# Side-chain swaps in a minibinder against uteroglobin

The target is uteroglobin from Mesocricetus auratus.

Target sequence: DTCPGFFQVLEFLFMGSESSYEAALKFYNPGSDLQDSGTQLKKLVDTLPQKTRMNIMKLSEIILTSPLCNQDLSV

Starting binder sequence: LENEIFEKLKSYSDDPKKAIKYAKKLKKQFKNPKIKKLLEYLIELFERMDRIANGESEAKKDGDVFTKEDVKPLIVIMAKFFVDQLTLINQ

Modelled complex:
């Protein structure tokens, strides 16, 4: 399902370690340019205050549990 | 295509309403239902960030919510995340 997969990767991005996010990306067999892009993105995210990162995840969870995602639970 | 999408969204990071409008245009252009759903997510995130940055009621419910200083970098980050996800789908 698109919503759970999207939320899971997003959680690694904002709340996970750099290594866990890189491992999450490698699961999808990305090319080297995409892996480098993801690493740079993770470093940028880690410059944000922890509270900001928690707040974006709260918004994401609201969306994930909304009718927007409940209707997309199949595919 | 993906780099163009990212640069366009990034150029709108100072104006969430323009970023939202562009994301809605993209949603109409893509036919893949997974990509459309990702764009629905992105649009909703941008809309909520815009409302919170303007001091609307959802800021009170979230307690220690976003400031306007948070929104610009978050739009850029979410745009890049979306483009990375798009690239993964298309590889």

All structures and binding outcomes described here are predicted by computation, not measured.

## 1. K34E/K80L

In the starting binder, which is the first reference, Lys34 grazes target Thr2, while Lys80 hydrogen-bonds to target Ser37 and lies against Leu41. Predicted binding after K34E/K80L is about unchanged, so the reference stays. Glu34 finds no steady partner, and Leu80 keeps only Leu41, suggesting that the bond to Ser37 is dispensable.

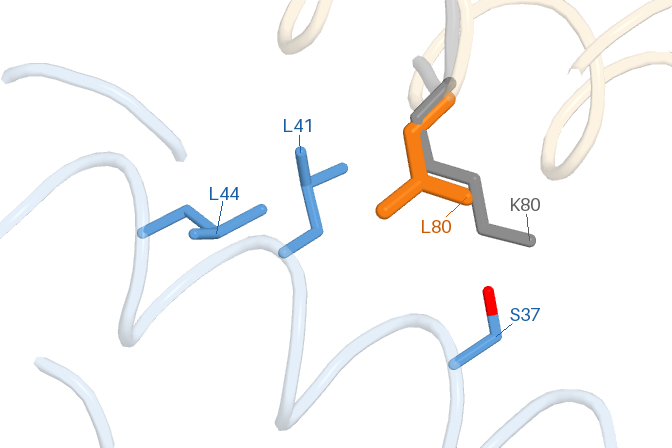
Binder swap K80L, with the old side chain in gray, the new one in orange and target Ser37, Leu41 and Leu44 in blue. In every panel, a dashed line is a polar contact in that particular model; the description keeps to bonds found in a majority of the models.

## 2. Y41F/D64I/D70E

Binder Tyr41 touches target Cys3, Phe6, Ile63 and Cys69. Binder Asp64 forms a salt bridge with target Lys51 and a backbone hydrogen bond to Asn55, and binder Asp70 meets target Thr52. Compared with the reference, these swaps produce tighter predicted binding, and the design becomes the new reference.

Phe41 sits among target Phe6, Leu10, Ser60, Ile63 and Leu64. Ile64 lies along target Asn55, Lys58 and Leu59, and Glu70 hydrogen-bonds to Thr52. Shedding a hydroxyl and a charge plausibly suits this largely nonpolar surface, but no single swap can take the credit.

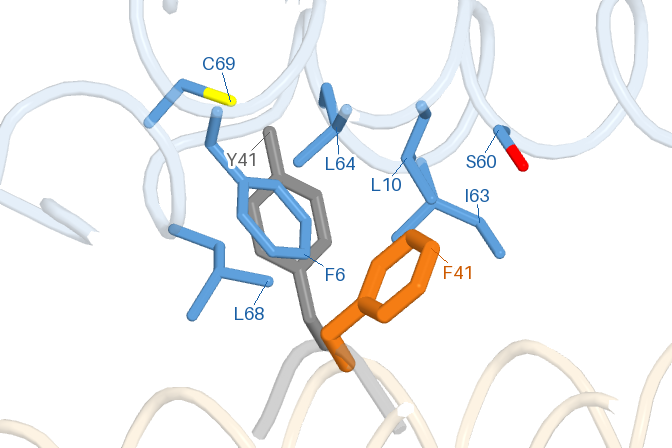
Y41F beside target Phe6, Leu10, Ser60, Ile63 and Leu64.

## 3. I64Q/F81M/L88S

Binder Ile64 contacts target Asn55, Lys58 and Leu59; Phe81 contacts target Phe6, Val9, Leu10, Leu13 and Leu41; and Leu88 contacts target Tyr28 and Leu34. In this variant the binder's modelled hold is weaker, and the swaps are dropped.

Met81 keeps the same neighbors, while Gln64 and Ser88 hydrogen-bond to the target's Asn55 backbone and Asn29, respectively. These bonds apparently do not compensate for the lost nonpolar bulk.

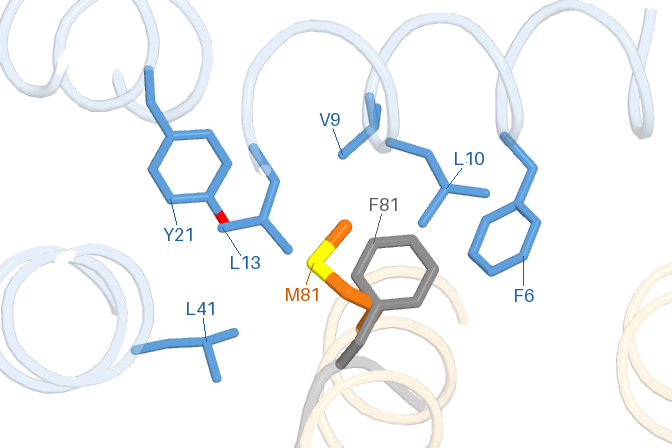
F81M among target Phe6, Val9, Leu10, Leu13 and Leu41.

## 4. K37A

Binder Lys37 rests against target Leu68. Following K37A, the complex is predicted to be more stable, and this design becomes the reference.

Ala37 meets target Asp72 and Leu73, and binder Glu44 picks up Leu68. As the only swap, K37A accounts for the gain, probably because a methyl group lets the target's C-terminal tail settle closer than a long, charged side chain does.

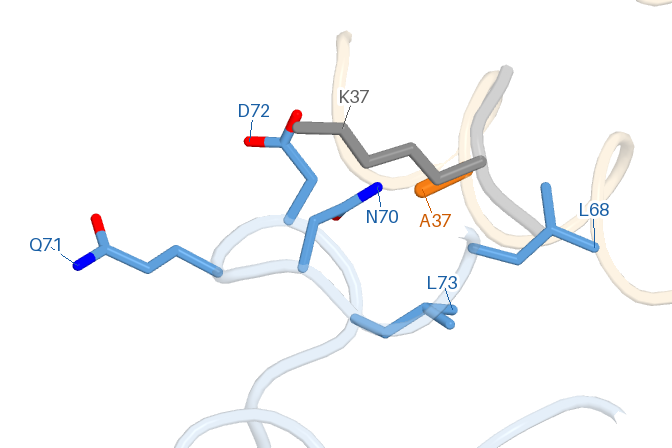
K37A near target Leu68, Asp72 and Leu73.

## 5. D84I/T87Q

Binder Asp84 and Thr87 both touch target Leu34, and Asp84 hydrogen-bonds to target Ser37. Computed binding after D84I/T87Q is essentially unchanged, and neither swap is kept. Ile84 gives up the hydrogen bond but reaches target Leu41, while Gln87 stays on Leu34. Added nonpolar contact may roughly balance the lost polar bonding.

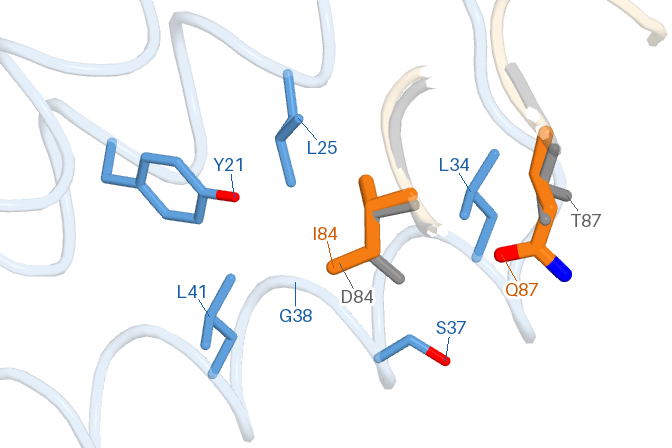
D84I/T87Q near target Leu34, Ser37 and Leu41.

## 6. P33K/D84I

Binder Pro33 only brushes target Asp72, and Asp84 sits on target Leu34 and Ser37. Relative to the reference, P33K/D84I gives looser predicted binding and is set aside.

Lys33 touches target Val75, Ile84 again reaches target Leu41, and binder Ala37 loses Asp72. Since design 5 tolerates Ile84, the lysine is the likelier cause, perhaps by disturbing the target's tail.

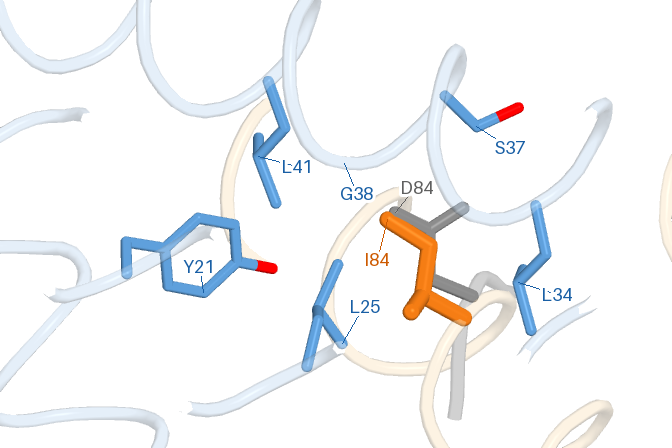
D84I beside target Leu34, Ser37 and Leu41.

## 7. P33N/F66L/Q91L

Binder Pro33 grazes target Asp72, Phe66 covers target Asn55, Ile56 and Leu59, and Gln91 hydrogen-bonds to the target backbone at Asn29 and Gly31. In this variant the binder's expected hold is about the same, and the reference stands.

Asn33 lies against Asp72, Leu66 retains only Asn55, and Leu91 scarcely reaches the target. The contacts do not explain why these losses cost so little.

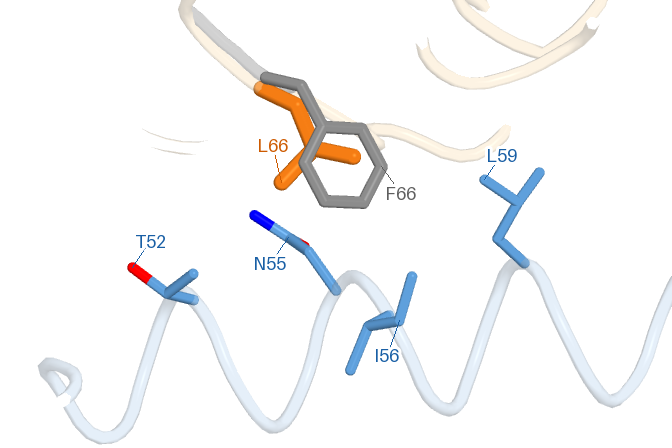
F66L near target Thr52, Asn55, Ile56 and Leu59.

## 8. I52A/D84N/Q91I

Binder Ile52 lightly touches target Leu59, Asp84 meets target Leu34 and Ser37, and Gln91 bonds to the target backbone at Asn29 and Gly31. Following these swaps, the modelled complex is far less stable, and none is retained.

Ala52 has no steady contact, Asn84 still hydrogen-bonds to Ser37, and Ile91 rests on target Pro30. Binder Ala37 loses target Asp72 and Leu73. Alanine at 52 might loosen the binder's own packing, but the three effects cannot be separated.

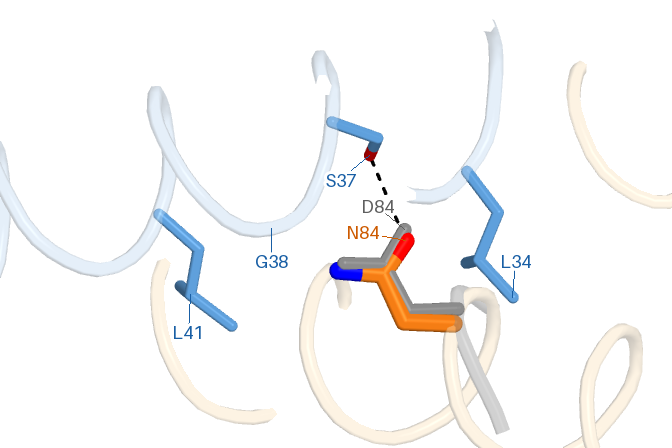
D84N beside target Leu34, Ser37, Gly38 and Leu41.

## 9. D62Q/L88W

Binder Asp62 skims target Ile62, and Leu88 lies against target Tyr28 and Leu34. Binding after D62Q/L88W is predicted to be about unchanged, leaving the reference in place.

Gln62 settles on target Ile62, and Trp88 adds target Asn29 and Pro30, while binder Gln91 loses its bonds to the target backbone. There seems to be room for a larger hydrophobic group at 88, with no evident net benefit.

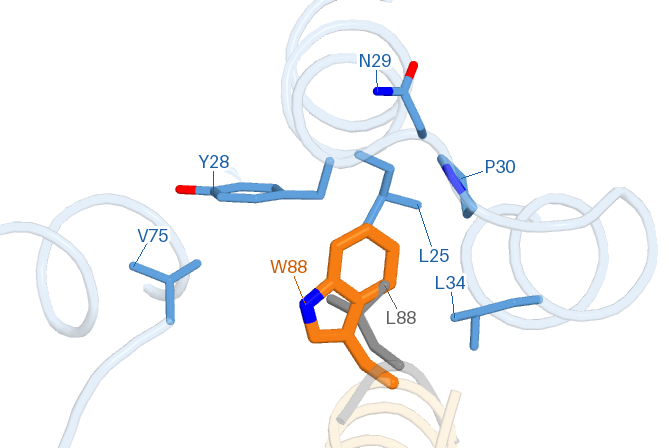
L88W near target Tyr28, Asn29, Pro30 and Leu34.

## 10. R48W/F81Y

Binder Arg48 lies across target Leu59 and Ile63, and Phe81 occupies the target pocket formed by Phe6, Val9, Leu10, Leu13 and Leu41. Against the reference, R48W/F81Y produces much looser computed binding and is discarded.

Trp48 keeps only Leu59. Tyr81 retains the pocket contacts and hydrogen-bonds to the Leu10 backbone. Burying a hydroxyl may cost more than that bond returns, although the bulky tryptophan could also be responsible.

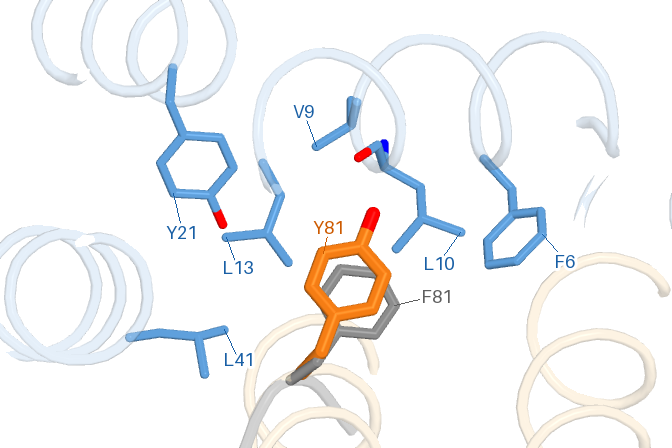
F81Y among target Phe6, Val9, Leu10, Leu13 and Leu41.

## 11. F81H

Binder Phe81, in the same nonpolar pocket, is now swapped alone. In the F81H variant the binder's predicted hold is far weaker, so phenylalanine stays.

His81 hydrogen-bonds to the backbone of target Phe6 and touches Val9 and Leu10, but no longer reaches Leu13 or Leu41. The smaller, more polar ring probably fills the pocket poorly and is costly to remove from water.

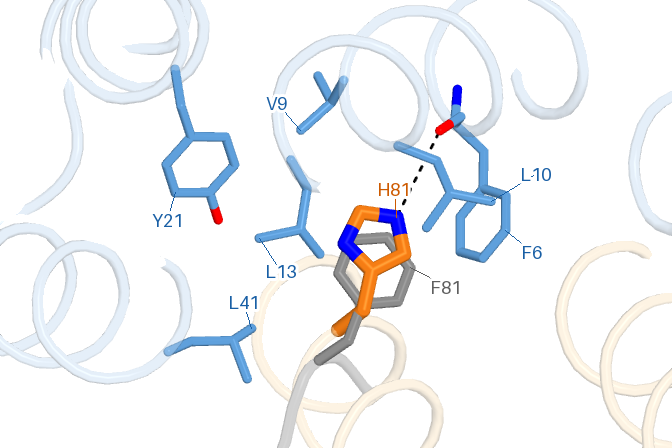
F81H with target Phe6, Val9, Leu10, Leu13 and Leu41.

## 12. K34H/L88E

Binder Lys34 brushes target Asp72 and Ser74, and Leu88 contacts target Tyr28 and Leu34. Following K34H/L88E, the complex is expected to be much less stable, and the reference is kept.

His34 has no lasting contact. Glu88 leaves both of leucine's partners to touch target Asn29 and hydrogen-bond to Ser32. Together with the serine and tryptophan variants, this suggests that position 88 needs hydrophobic bulk, though no design isolates it.

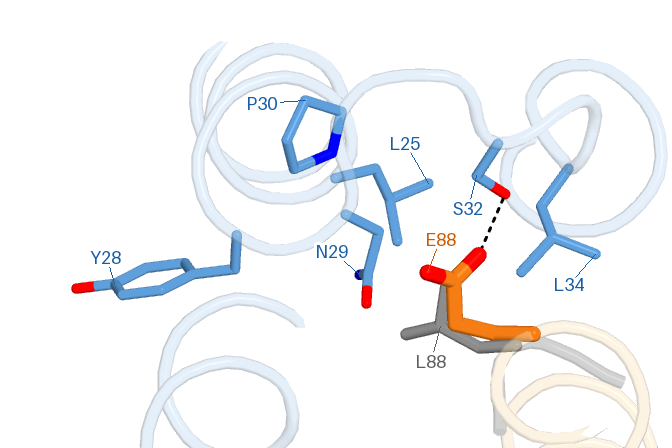
L88E near target Tyr28, Asn29, Ser32 and Leu34.

## 13. I77Y/Q91Y

Binder Ile77 nestles among target Phe14, Leu41, Leu44, Val45 and Leu48, while Gln91 bonds to the target backbone at Asn29 and Gly31. Modelled binding after I77Y/Q91Y is reduced, and both swaps are dropped.

Tyr77 loses Phe14, and Tyr91 makes no steady contact. The loss may reflect a poorer fit of the large ring at 77, the missing hydrogen bonds, or both.

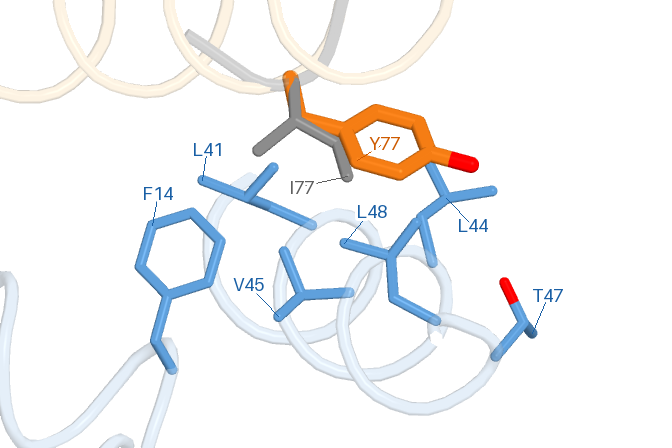
I77Y among target Phe14, Leu41, Leu44, Val45 and Leu48.

## 14. K34S/T87Q

Binder Lys34 makes glancing contact with target Asp72 and Ser74, and Thr87 touches target Leu34. Compared with the reference, K34S/T87Q yields looser predicted binding and is not carried forward.

Ser34 grazes target Thr2, Gln87 stays on Leu34, and binder Ala37 loses target Asp72 and Leu73. Design 5 tolerates Gln87, so an indirect effect of serine on the target's tail is plausible but unproven.

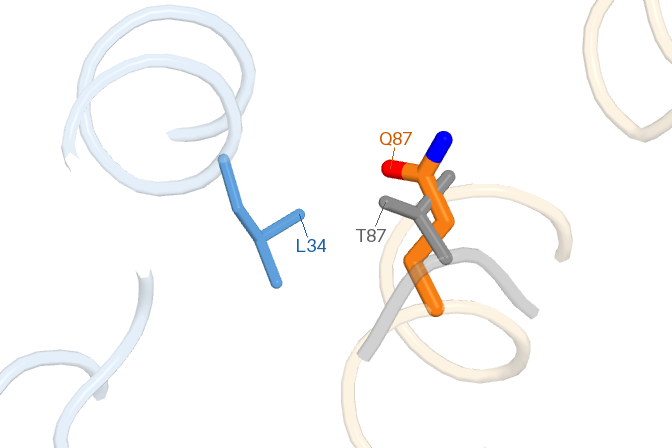
T87Q beside target Leu34.

## 15. D62L/D84I

Binder Asp62 hardly reaches target Ile62, while Asp84 touches target Leu34 and hydrogen-bonds to Ser37. Following D62L/D84I, the computed complex is more stable, and this design becomes the reference.

Leu62 rests on target Ile62, and Ile84 spans target Leu34, Ser37 and Leu41. Both swaps replace a carboxylate with hydrocarbon beside nonpolar residues. Designs 5 and 6 also carry Ile84 without improving, so the gain probably depends on Leu62, alone or in combination.

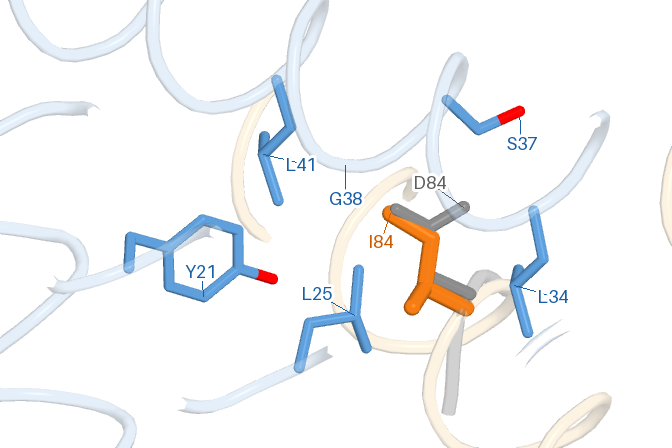
D84I with target Leu34, Ser37, Gly38 and Leu41.

## The best design and what the target favors

Design 15 is the best overall. It carries K37A/Y41F/D62L/D64I/D70E/D84I and is predicted to bind far better than the start, with a confidently modelled interface.

Final binder sequence: LENEIFEKLKSYSDDPKKAIKYAKKLKKQFKNPKIKALLEFLIELFERMDRIANGESEAKKLGIVFTKEEVKPLIVIMAKFFVIQLTLINQ

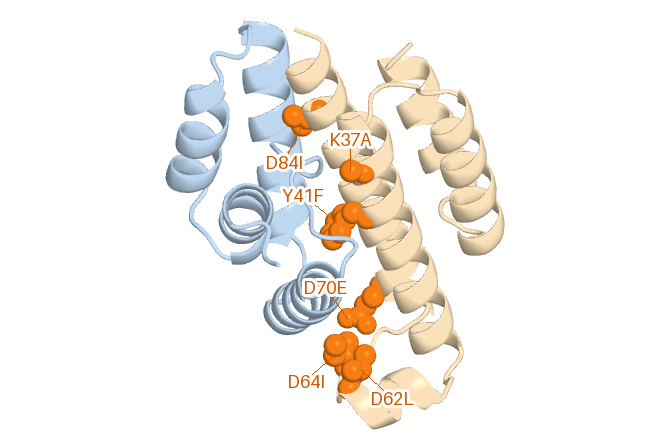
The whole final complex, with the target in pale blue, the binder in pale orange and the side chains that differ from the start as orange spheres.

The predictions favor a mostly hydrophobic interface built from two binder helices and the segment between them. On one helix, Phe81 fills the pocket around target Leu10 and Leu13, Ile77 sits by target Phe14 and Val45, and Ile84 and Leu88 cover target Leu34. On the other, Phe41 and Leu45 meet the surface around target Ile63, and a small residue at 37 suits the target's tail. Between them, binder Leu62 and Ile64 lie along the target helix from Asn55 to Ile62, and binder Glu70 hydrogen-bonds to target Thr52.

The predictions argue most directly for alanine over lysine at binder position 37 and phenylalanine over histidine at 81. Less certainly, because the swaps come in groups, they disfavor tyrosine or methionine at 81, tyrosine at 77, tryptophan at 48, and small polar or acidic residues at 88. At 81 and 88, they favor keeping a nonpolar fit over adding a hydrogen bond.